Designing a minibinder against a Gluconobacter Bro-N domain protein

Our target is a Bro-N domain-containing protein from Gluconobacter, possibly just one domain of it.

The target sequence: MTQNSTSCVPDSTPVHVHQINDKPVRFFCPPNGSVDFPWTSYEDLLAATGLSRQARRHFLEVTRKGEYGDALRIVQVPGGKTTIVPHYICQGIMGALETEGTLPERFQVQYTLGSCAAFQQIHKDMSPNERAQTLFGIVAREREEHDLPDASVSYGGKA

Our starting binder, a 76-residue minibinder: MSIEEQLAKLTDENAGEAIQEILKEFFSEDTLNFLKEKLEENGFSLDPDDKMEGKDIRYVRVLLLGIAEDLAKEKQ

Predicted starting complex, target first:
């Protein structure tokens, strides 16, 4: 194997940038053309939480080295690289911070609006009914494949 | 109050009743019936006596907000 292409993906353009807790968060197409929720810049999401730089680095390291490390993708963007993660990792981090009482007010709603706007941009050629059916399909698959994409998948290994 | 605010207030104790009230307030009767059927078909109980886990509340949020955004664009 001469190169692992899954660790460094060619230049990618976010499909939507949303303000969450007054910080820009980039949303991306799912990799490999898969049908999924939009993927999210992990560094952007963590920065929007208001965590210290040290805490954000800790979450990145724990995720990369943990059981969900294979879900991470690195993409080239203007200004460098960013890590993109699937929706269930975002939900896990938000659930963990909510349990700790440190998630900013209305953060989950703002994230959800951003993700929905990205989804509509990705699927702009679908009708509203087709997008609804697609969302239900993604949710059904994610619930079936993962019992608990919640605080139990959070960083630190404890539920 | 807005749909976002009502969705943010969902708890495991009130979810079924609150979701039905949200459907009545923010969606047409045809859309309400569609959403109610799809939610129940996908295992989201709207029975007021059933509790809803936090992960399922978050899935309902993304479903209802995503569909509400589409409908808002088309109607007005």
């Amino acid at each position: 194997m001469t190169q692992n292409s899954t660790s460094c993906v060619p230049d990618s353009t976010p499909v939507h940038v949303h303000q969450i807790n007054d910080k820009p968060v980039r949303f991306f197409c799912p990799p490999n053309g898969s049908v999924d929720f939009p993927w999210t810049s992990y560094e952007d999401l963590l920065a929007a939480t208001g965590l210290s730089r040290q805490a954000r680095r800790h979450f990145l390291e724990v995720t990369r080295k943990g059981e969900y490390g294979d879900a991470l993708r690195i993409v080239q963007v203007p200004g460098g690289k960013t890590t993109i993660v699937p929706h269930y990792i975002c939900q896990g981090i938000m659930g963990a911070l909510e349990t700790e009482g440190t998630l900013p007010e209305r953060f989950q709603v703002q994230y959800t609006l951003g993700s929905c706007a990205a989804f509509q941009q990705i699927h702009k050629d679908m009708s509203p009914n087709e997008r609804a059916q697609t969302l239900f399909g993604i949710v059904a698959r994610e619930r079936e494949e993962h019992d608990l994409p919640d605080a139990s998948v959070s960083y630190g290994g404890k539920a | 109050m807005s749909i976002e605010e009502q969705l943010a207030k969902l708890t495991d104790e009130n979810a079924g009743e609150a979701i039905q009230e949200i459907l009545k307030e923010f969606f047409s009767e045809d859309t309400l019936n569609f959403l109610k059927e799809k939610l129940e078909e996908n295992g989201f109980s709207l029975d007021p006596d059933d509790k809803m886990e936090g992960k399922d509340i978050r899935y309902v949020r993304v479903l209802l907000l995503g569909i509400a955004e589409d409908l808002a664009k088309e109607k007005q």

The site is mostly helical. It offers nonpolar side chains, including Phe37, Leu113, Leu135, Phe136 and Val139, alongside polar and charged ones such as Gln91, Gln120, Arg131 and Arg143. The binder meets it mainly through helices 3 and 4.

All structures and outcomes here are computed, with no experiment behind them. Each trial mutates the template, meaning the best design so far, and is compared with it.

Trial 1. Our model estimates that E5D/D56E/L63A greatly diminishes binding. In the template, binder Leu63 rests against target Leu135, Phe136 and Val139, binder Asp56 forms a salt bridge with target Arg143, and binder Glu5 only grazes the site. The variant has no reliable bound structure. Lost hydrophobic bulk at 63 is plausible as a cause, but three mutations share the result.

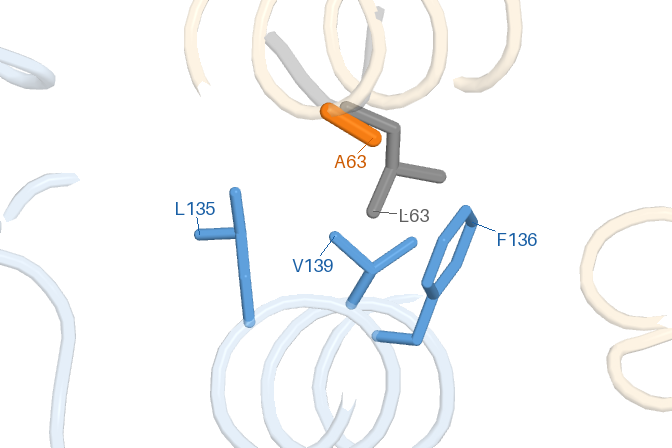
L63A beside target Leu135, Phe136 and Val139, with the old side chain gray, the new one orange and target residues blue. Each close-up shows one of several predicted models, with close polar atoms joined by dashes; a bond that most other predictions lack is treated as absent in the text.

Trial 2. The F34K/L35A/L63Q variant is predicted to be a much worse binder than the template, and cannot be placed with confidence. Binder Phe34 made little contact, but Leu35 and Leu63 both lay against target Phe136. Shrinking one and making the other polar probably leaves that ring poorly covered.

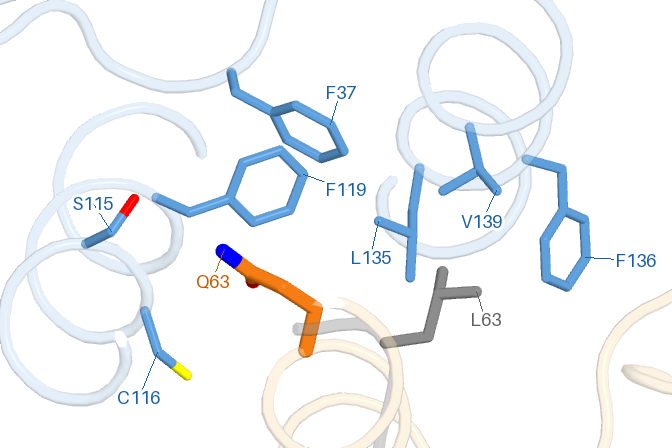
L63Q with target residues including Leu135, Phe136 and Val139.

Trial 3. As I read the prediction, K38R/Y59V/L63M is a large loss for binding. Again the pose is uncertain. Binder Lys38 and Leu63 touched target Phe136, while binder Tyr59 lay across target Val139, Glu142 and Arg143, hydrogen bonding to the glutamate. Valine has neither that reach nor the hydroxyl, though its effect isn't isolated.

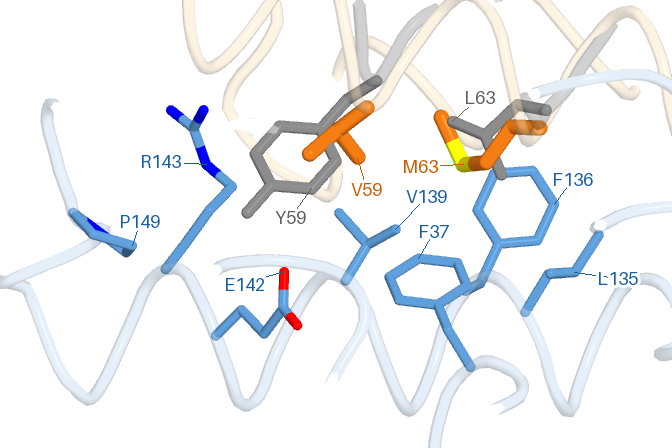
Y59V/L63M with target residues including Phe136, Val139, Glu142 and Arg143.

Trial 4. Computed for V62P: far weaker binding, with no dependable pose. Binder Val62 sits within helix 4, against target Phe37 and Thr112. Proline cannot donate a backbone hydrogen bond, so it likely distorts the main binding helix.

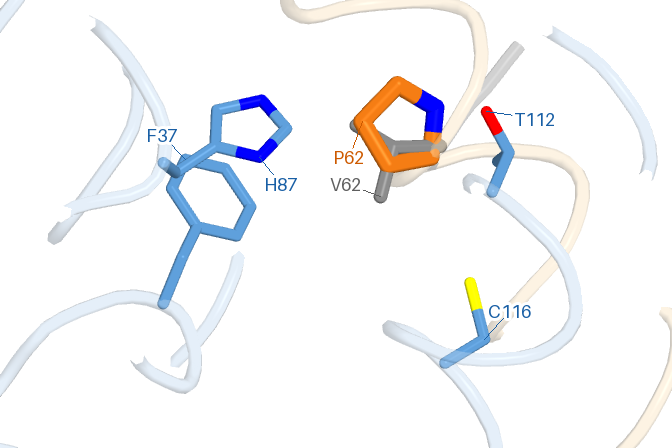
V62P with target Phe37, His87, Thr112 and Cys116.

Trial 5. The E69Y variant is expected to gain affinity. Binder Glu69, on helix 4, hardly reached the target, whereas tyrosine lies against target Cys116, Ala117 and Gln120. Covering this uncharged patch apparently outweighs losing the hydrogen bond from binder Lys73 to target Gln120 and the contact of binder Glu74 with target Pro128. This becomes the template.

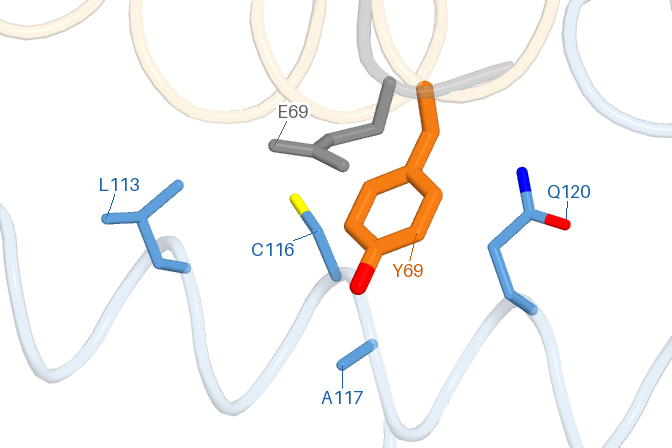
E69Y with target Leu113, Cys116, Ala117 and Gln120.

Trial 6. Our model estimates that L39Q/R61L/L65A sharply diminishes binding, and it finds no convincing pose. Binder Leu39 covered target Phe136, binder Leu65 met target Thr112 and Leu113, and binder Arg61 was marginal. Giving up two hydrophobic contacts together may explain it.

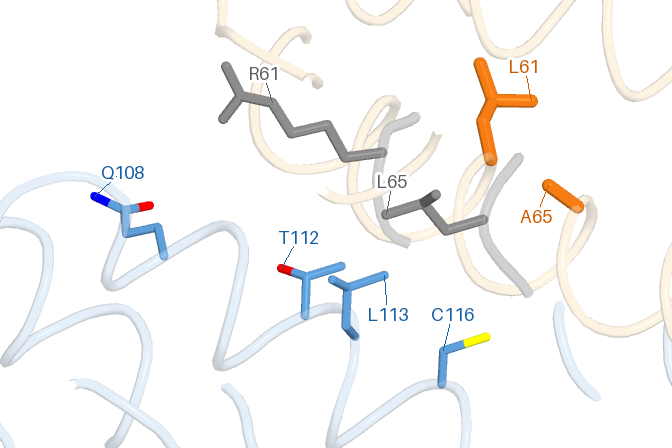
R61L/L65A with target Gln108, Thr112, Leu113 and Cys116.

Trial 7. The R58Y variant is modelled as a far worse binder than the template. On helix 4, binder Arg58 had a hydrogen bond to target Gln91 and a salt bridge to target Glu98. Tyrosine instead meets target Phe37, His87, Tyr111 and Thr112 and hydrogen bonds to Ser115. The salt bridge from binder Lys55 to target Asp147 also goes. The new packing seems a poor trade for those charge pairs.

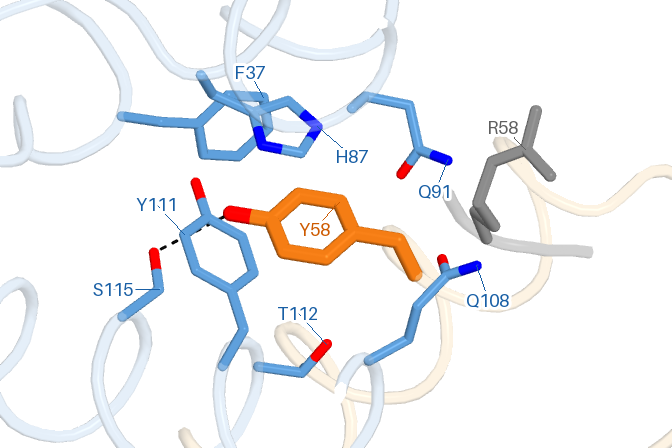
R58Y with target residues including Phe37, His87, Gln91, Tyr111 and Ser115.

Trial 8. To my eye, L35M is a predicted loss for binding. Both side chains reach from helix 3 to target Phe136. Elsewhere, binder Tyr69 loses target Cys116, while binder Lys73 gains target Gln120. These small shifts don't clearly explain the outcome.

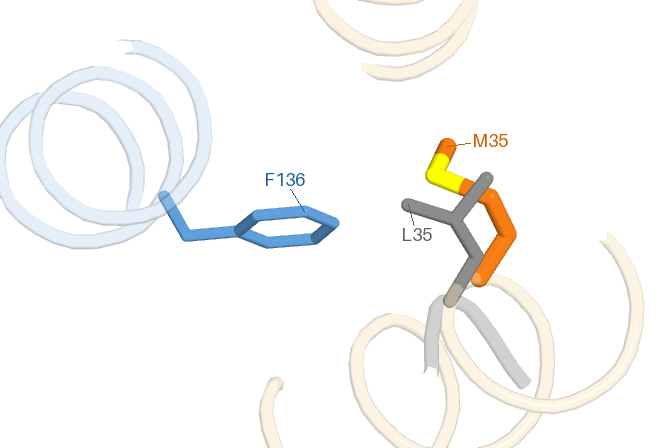
L35M with target Phe136.

Trial 9. Computed for N42W/F44W/Y69V: much weaker binding. Binder Trp42 keeps the backbone hydrogen bond to target Arg143 and adds contact with Ala140. But binder Trp44 loses target Val139, binder Val69 loses target Cys116 and Ala117, and binder Leu39 leaves target Phe136 as binder Phe34 reaches it. The tryptophans may fit poorly, and valine looks too short.

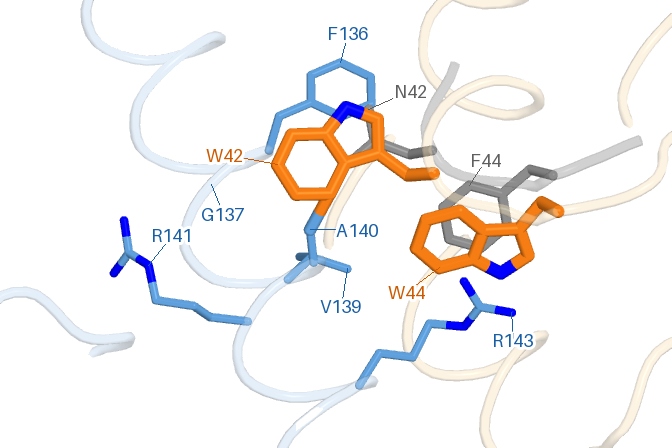
N42W/F44W with target residues including Phe136, Val139, Ala140 and Arg143.

Trial 10. We expect the K38N/G43E/K55W variant to lose a great deal of affinity. Its placement is unresolved. Binder Lys38 lay on target Phe136 and hydrogen bonded to Gln133, and binder Lys55 paired with target Asp147. Losing either lysine could matter, as could losing the flexibility of glycine in the binder's loop.

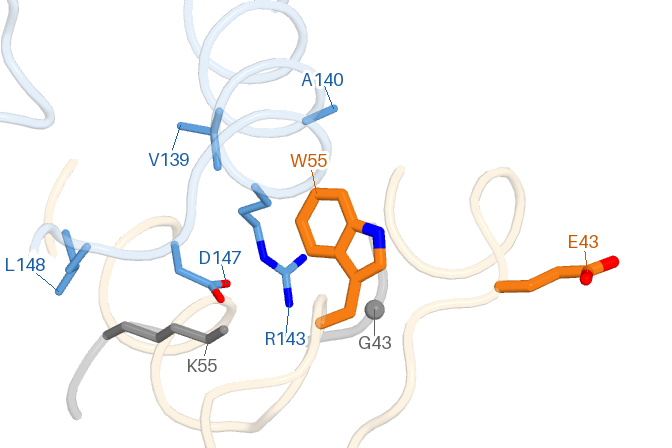
G43E/K55W, laid onto the earlier design's pose, with target residues including Arg143 and Asp147.

Trial 11. Our model estimates that L65M leaves binding about the same. Methionine keeps leucine's contacts with target Thr112 and Leu113 and adds Val109, while binder Asp70 loses target Pro128. Either hydrophobic chain seems to serve, and the template keeps leucine.

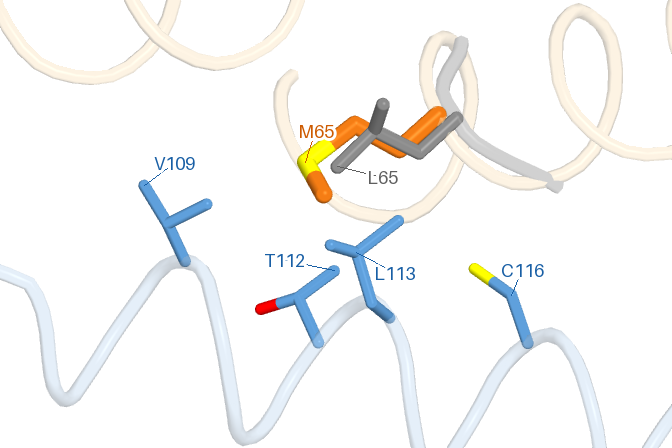
L65M with target Val109, Thr112, Leu113 and Cys116.

Trial 12. The L63I/G66L/Y69M variant is predicted to be a better binder than the template. Binder Ile63 and Met69 keep their predecessors' partners. Binder Gly66 made only glancing contact, but leucine reaches target Cys116, Phe119, Gln120, Arg131 and Leu135. Binder Tyr59 also gains target Phe37. Filling the space at 66 is my favored explanation, though it isn't tested alone. All three mutations carry forward.

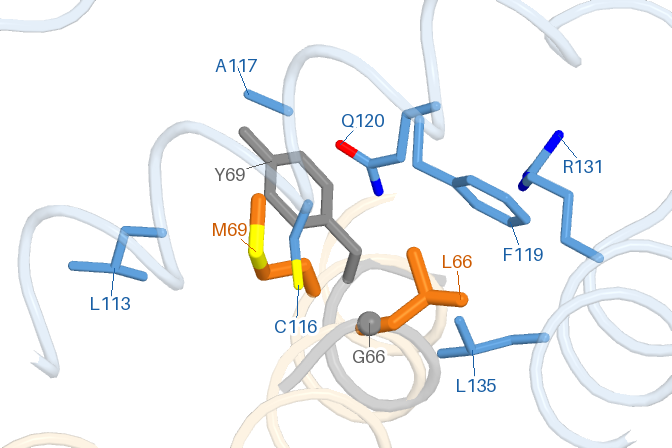
G66L/Y69M with target residues including Cys116, Ala117, Phe119, Gln120 and Leu135.

Trial 13. The way I see the model, D56Y is a large loss for binding. Tyrosine still touches target Arg143 but cannot form aspartate's salt bridge. The pose shifts, bringing new contacts near the binder's N-terminus but separating binder Lys55 from target Asp147. These charge pairs probably help position the binder.

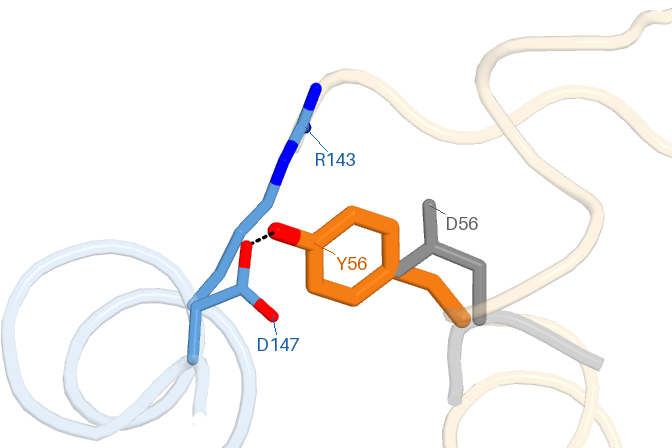
D56Y with target Arg143 and Asp147.

Trial 14. Computed for L65V: far weaker binding. Valine still meets target Thr112 and Leu113, and adds Cys116. However, binder Val62 trades target Phe37 for Leu135, and binder Leu66 loses target Gln120. A short side chain branching next to the backbone may seat helix 4 badly here.

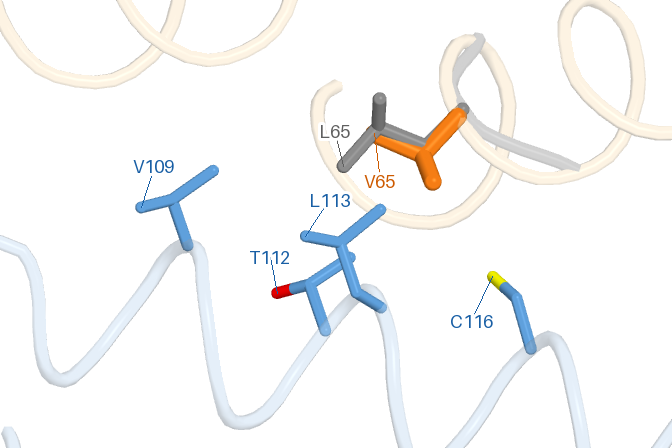
L65V with target Val109, Thr112, Leu113 and Cys116.

Trial 15. The F44S variant is expected to lose much of its affinity, and no trustworthy pose emerges. Binder Phe44 reaches from the loop between helices 3 and 4 to target Val139 and Arg143. Small, polar serine presumably cannot replace the ring's surface.

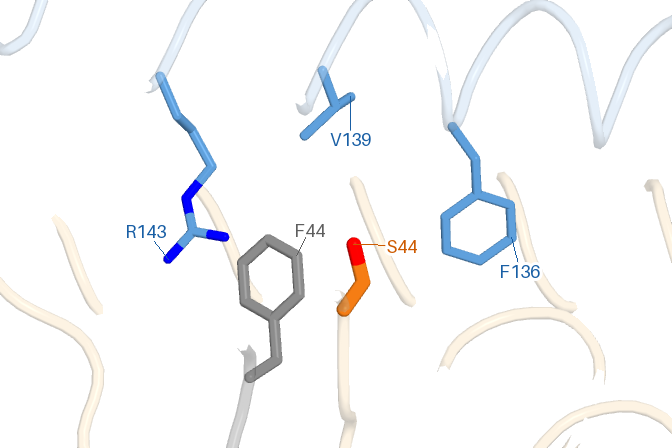
F44S, laid onto the earlier design's pose, with target Phe136, Val139 and Arg143.

Trial 16. Our model estimates that I63W greatly diminishes binding. Isoleucine fitted against target Leu135, Phe136 and Val139. Tryptophan keeps only Leu135, turning toward target Phe37, Ser115, Cys116 and Phe119. The pose shifts, and binder Arg58 loses its hydrogen bond to target Gln91. The ring appears too large for the original space.

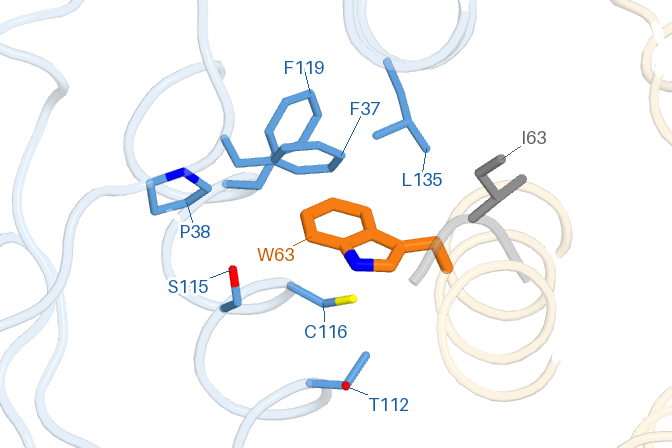
I63W with target residues including Phe37, Ser115, Cys116, Phe119 and Leu135.

Trial 17. The L65A variant is modelled as a worse binder than the template. Alanine only brushes target Thr112 and Leu113, and binder Leu66 loses target Gln120, although helix 1 gains contacts with target Arg106 and Val109. Alanine costs less than valine did, so shape or helix preference probably matters as well as length.

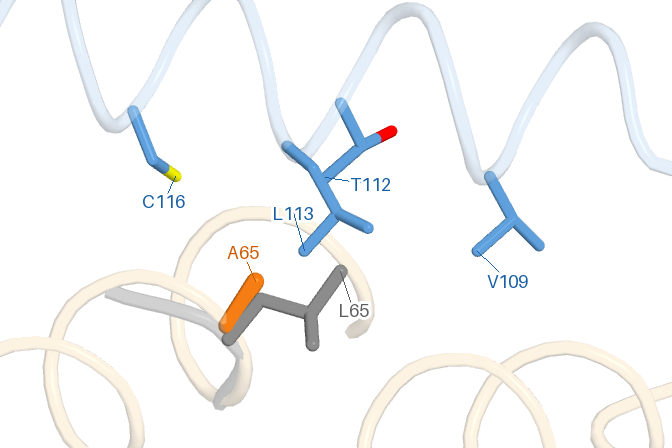
L65A with target Val109, Thr112, Leu113 and Cys116.

Trial 18. I read E4M/A8V/F34V as a large predicted loss for binding. Binder Glu4 lay against target Val109 and Leu113, but none of the new residues holds a lasting contact, and binder Leu66 loses target Gln120. Binder Phe34 had no stable target contact either, so any effect there might act through the binder's fold.

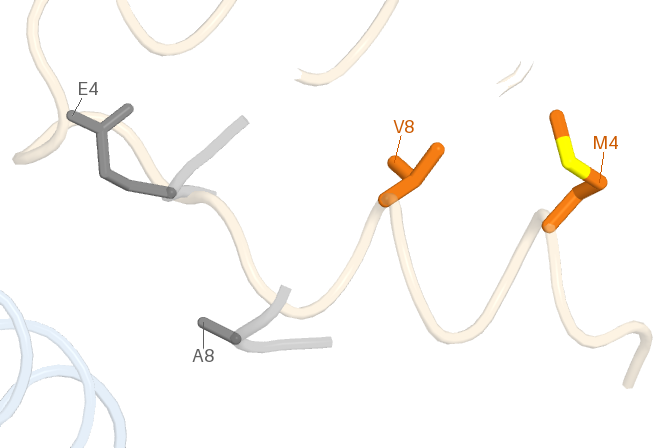
E4M/A8V, with the old binder laid onto the new pose and no target residue close enough to draw.

The best design overall comes from trial 12 and differs from the start by L63I/G66L/E69M. It is predicted to bind better than the start, with a confidently modelled interface.

The final sequence: MSIEEQLAKLTDENAGEAIQEILKEFFSEDTLNFLKEKLEENGFSLDPDDKMEGKDIRYVRVILLLIAMDLAKEKQ

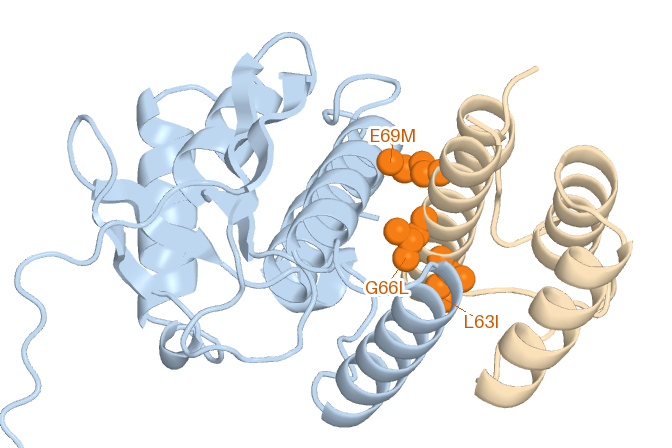
The final complex, with the target pale blue, the binder pale orange and side chains changed from the start as orange spheres.

So what does this target want? The predictions favor an unbroken helix 4 with a well-filled hydrophobic face. On the binder, that means valine at 62, leucine or isoleucine at 63, leucine or methionine at 65, and probably leucine at 66. Position 69 suits tyrosine or methionine, long enough to cover target Cys116 and Ala117. Binder Leu35, Lys38 and Leu39 cover target Phe136, while binder Phe44 and Tyr59 meet target Val139 and Arg143.

Around that core, the predictions favor keeping polar partners: binder Asp56 for target Arg143, binder Arg58 for target Gln91, and probably binder Lys55 for target Asp147. They argue against proline at 62, tryptophan at 63, short side chains at 44 or 65, and tyrosine in place of the charges at 56 or 58. Extra contacts seem to help only when the existing fit survives.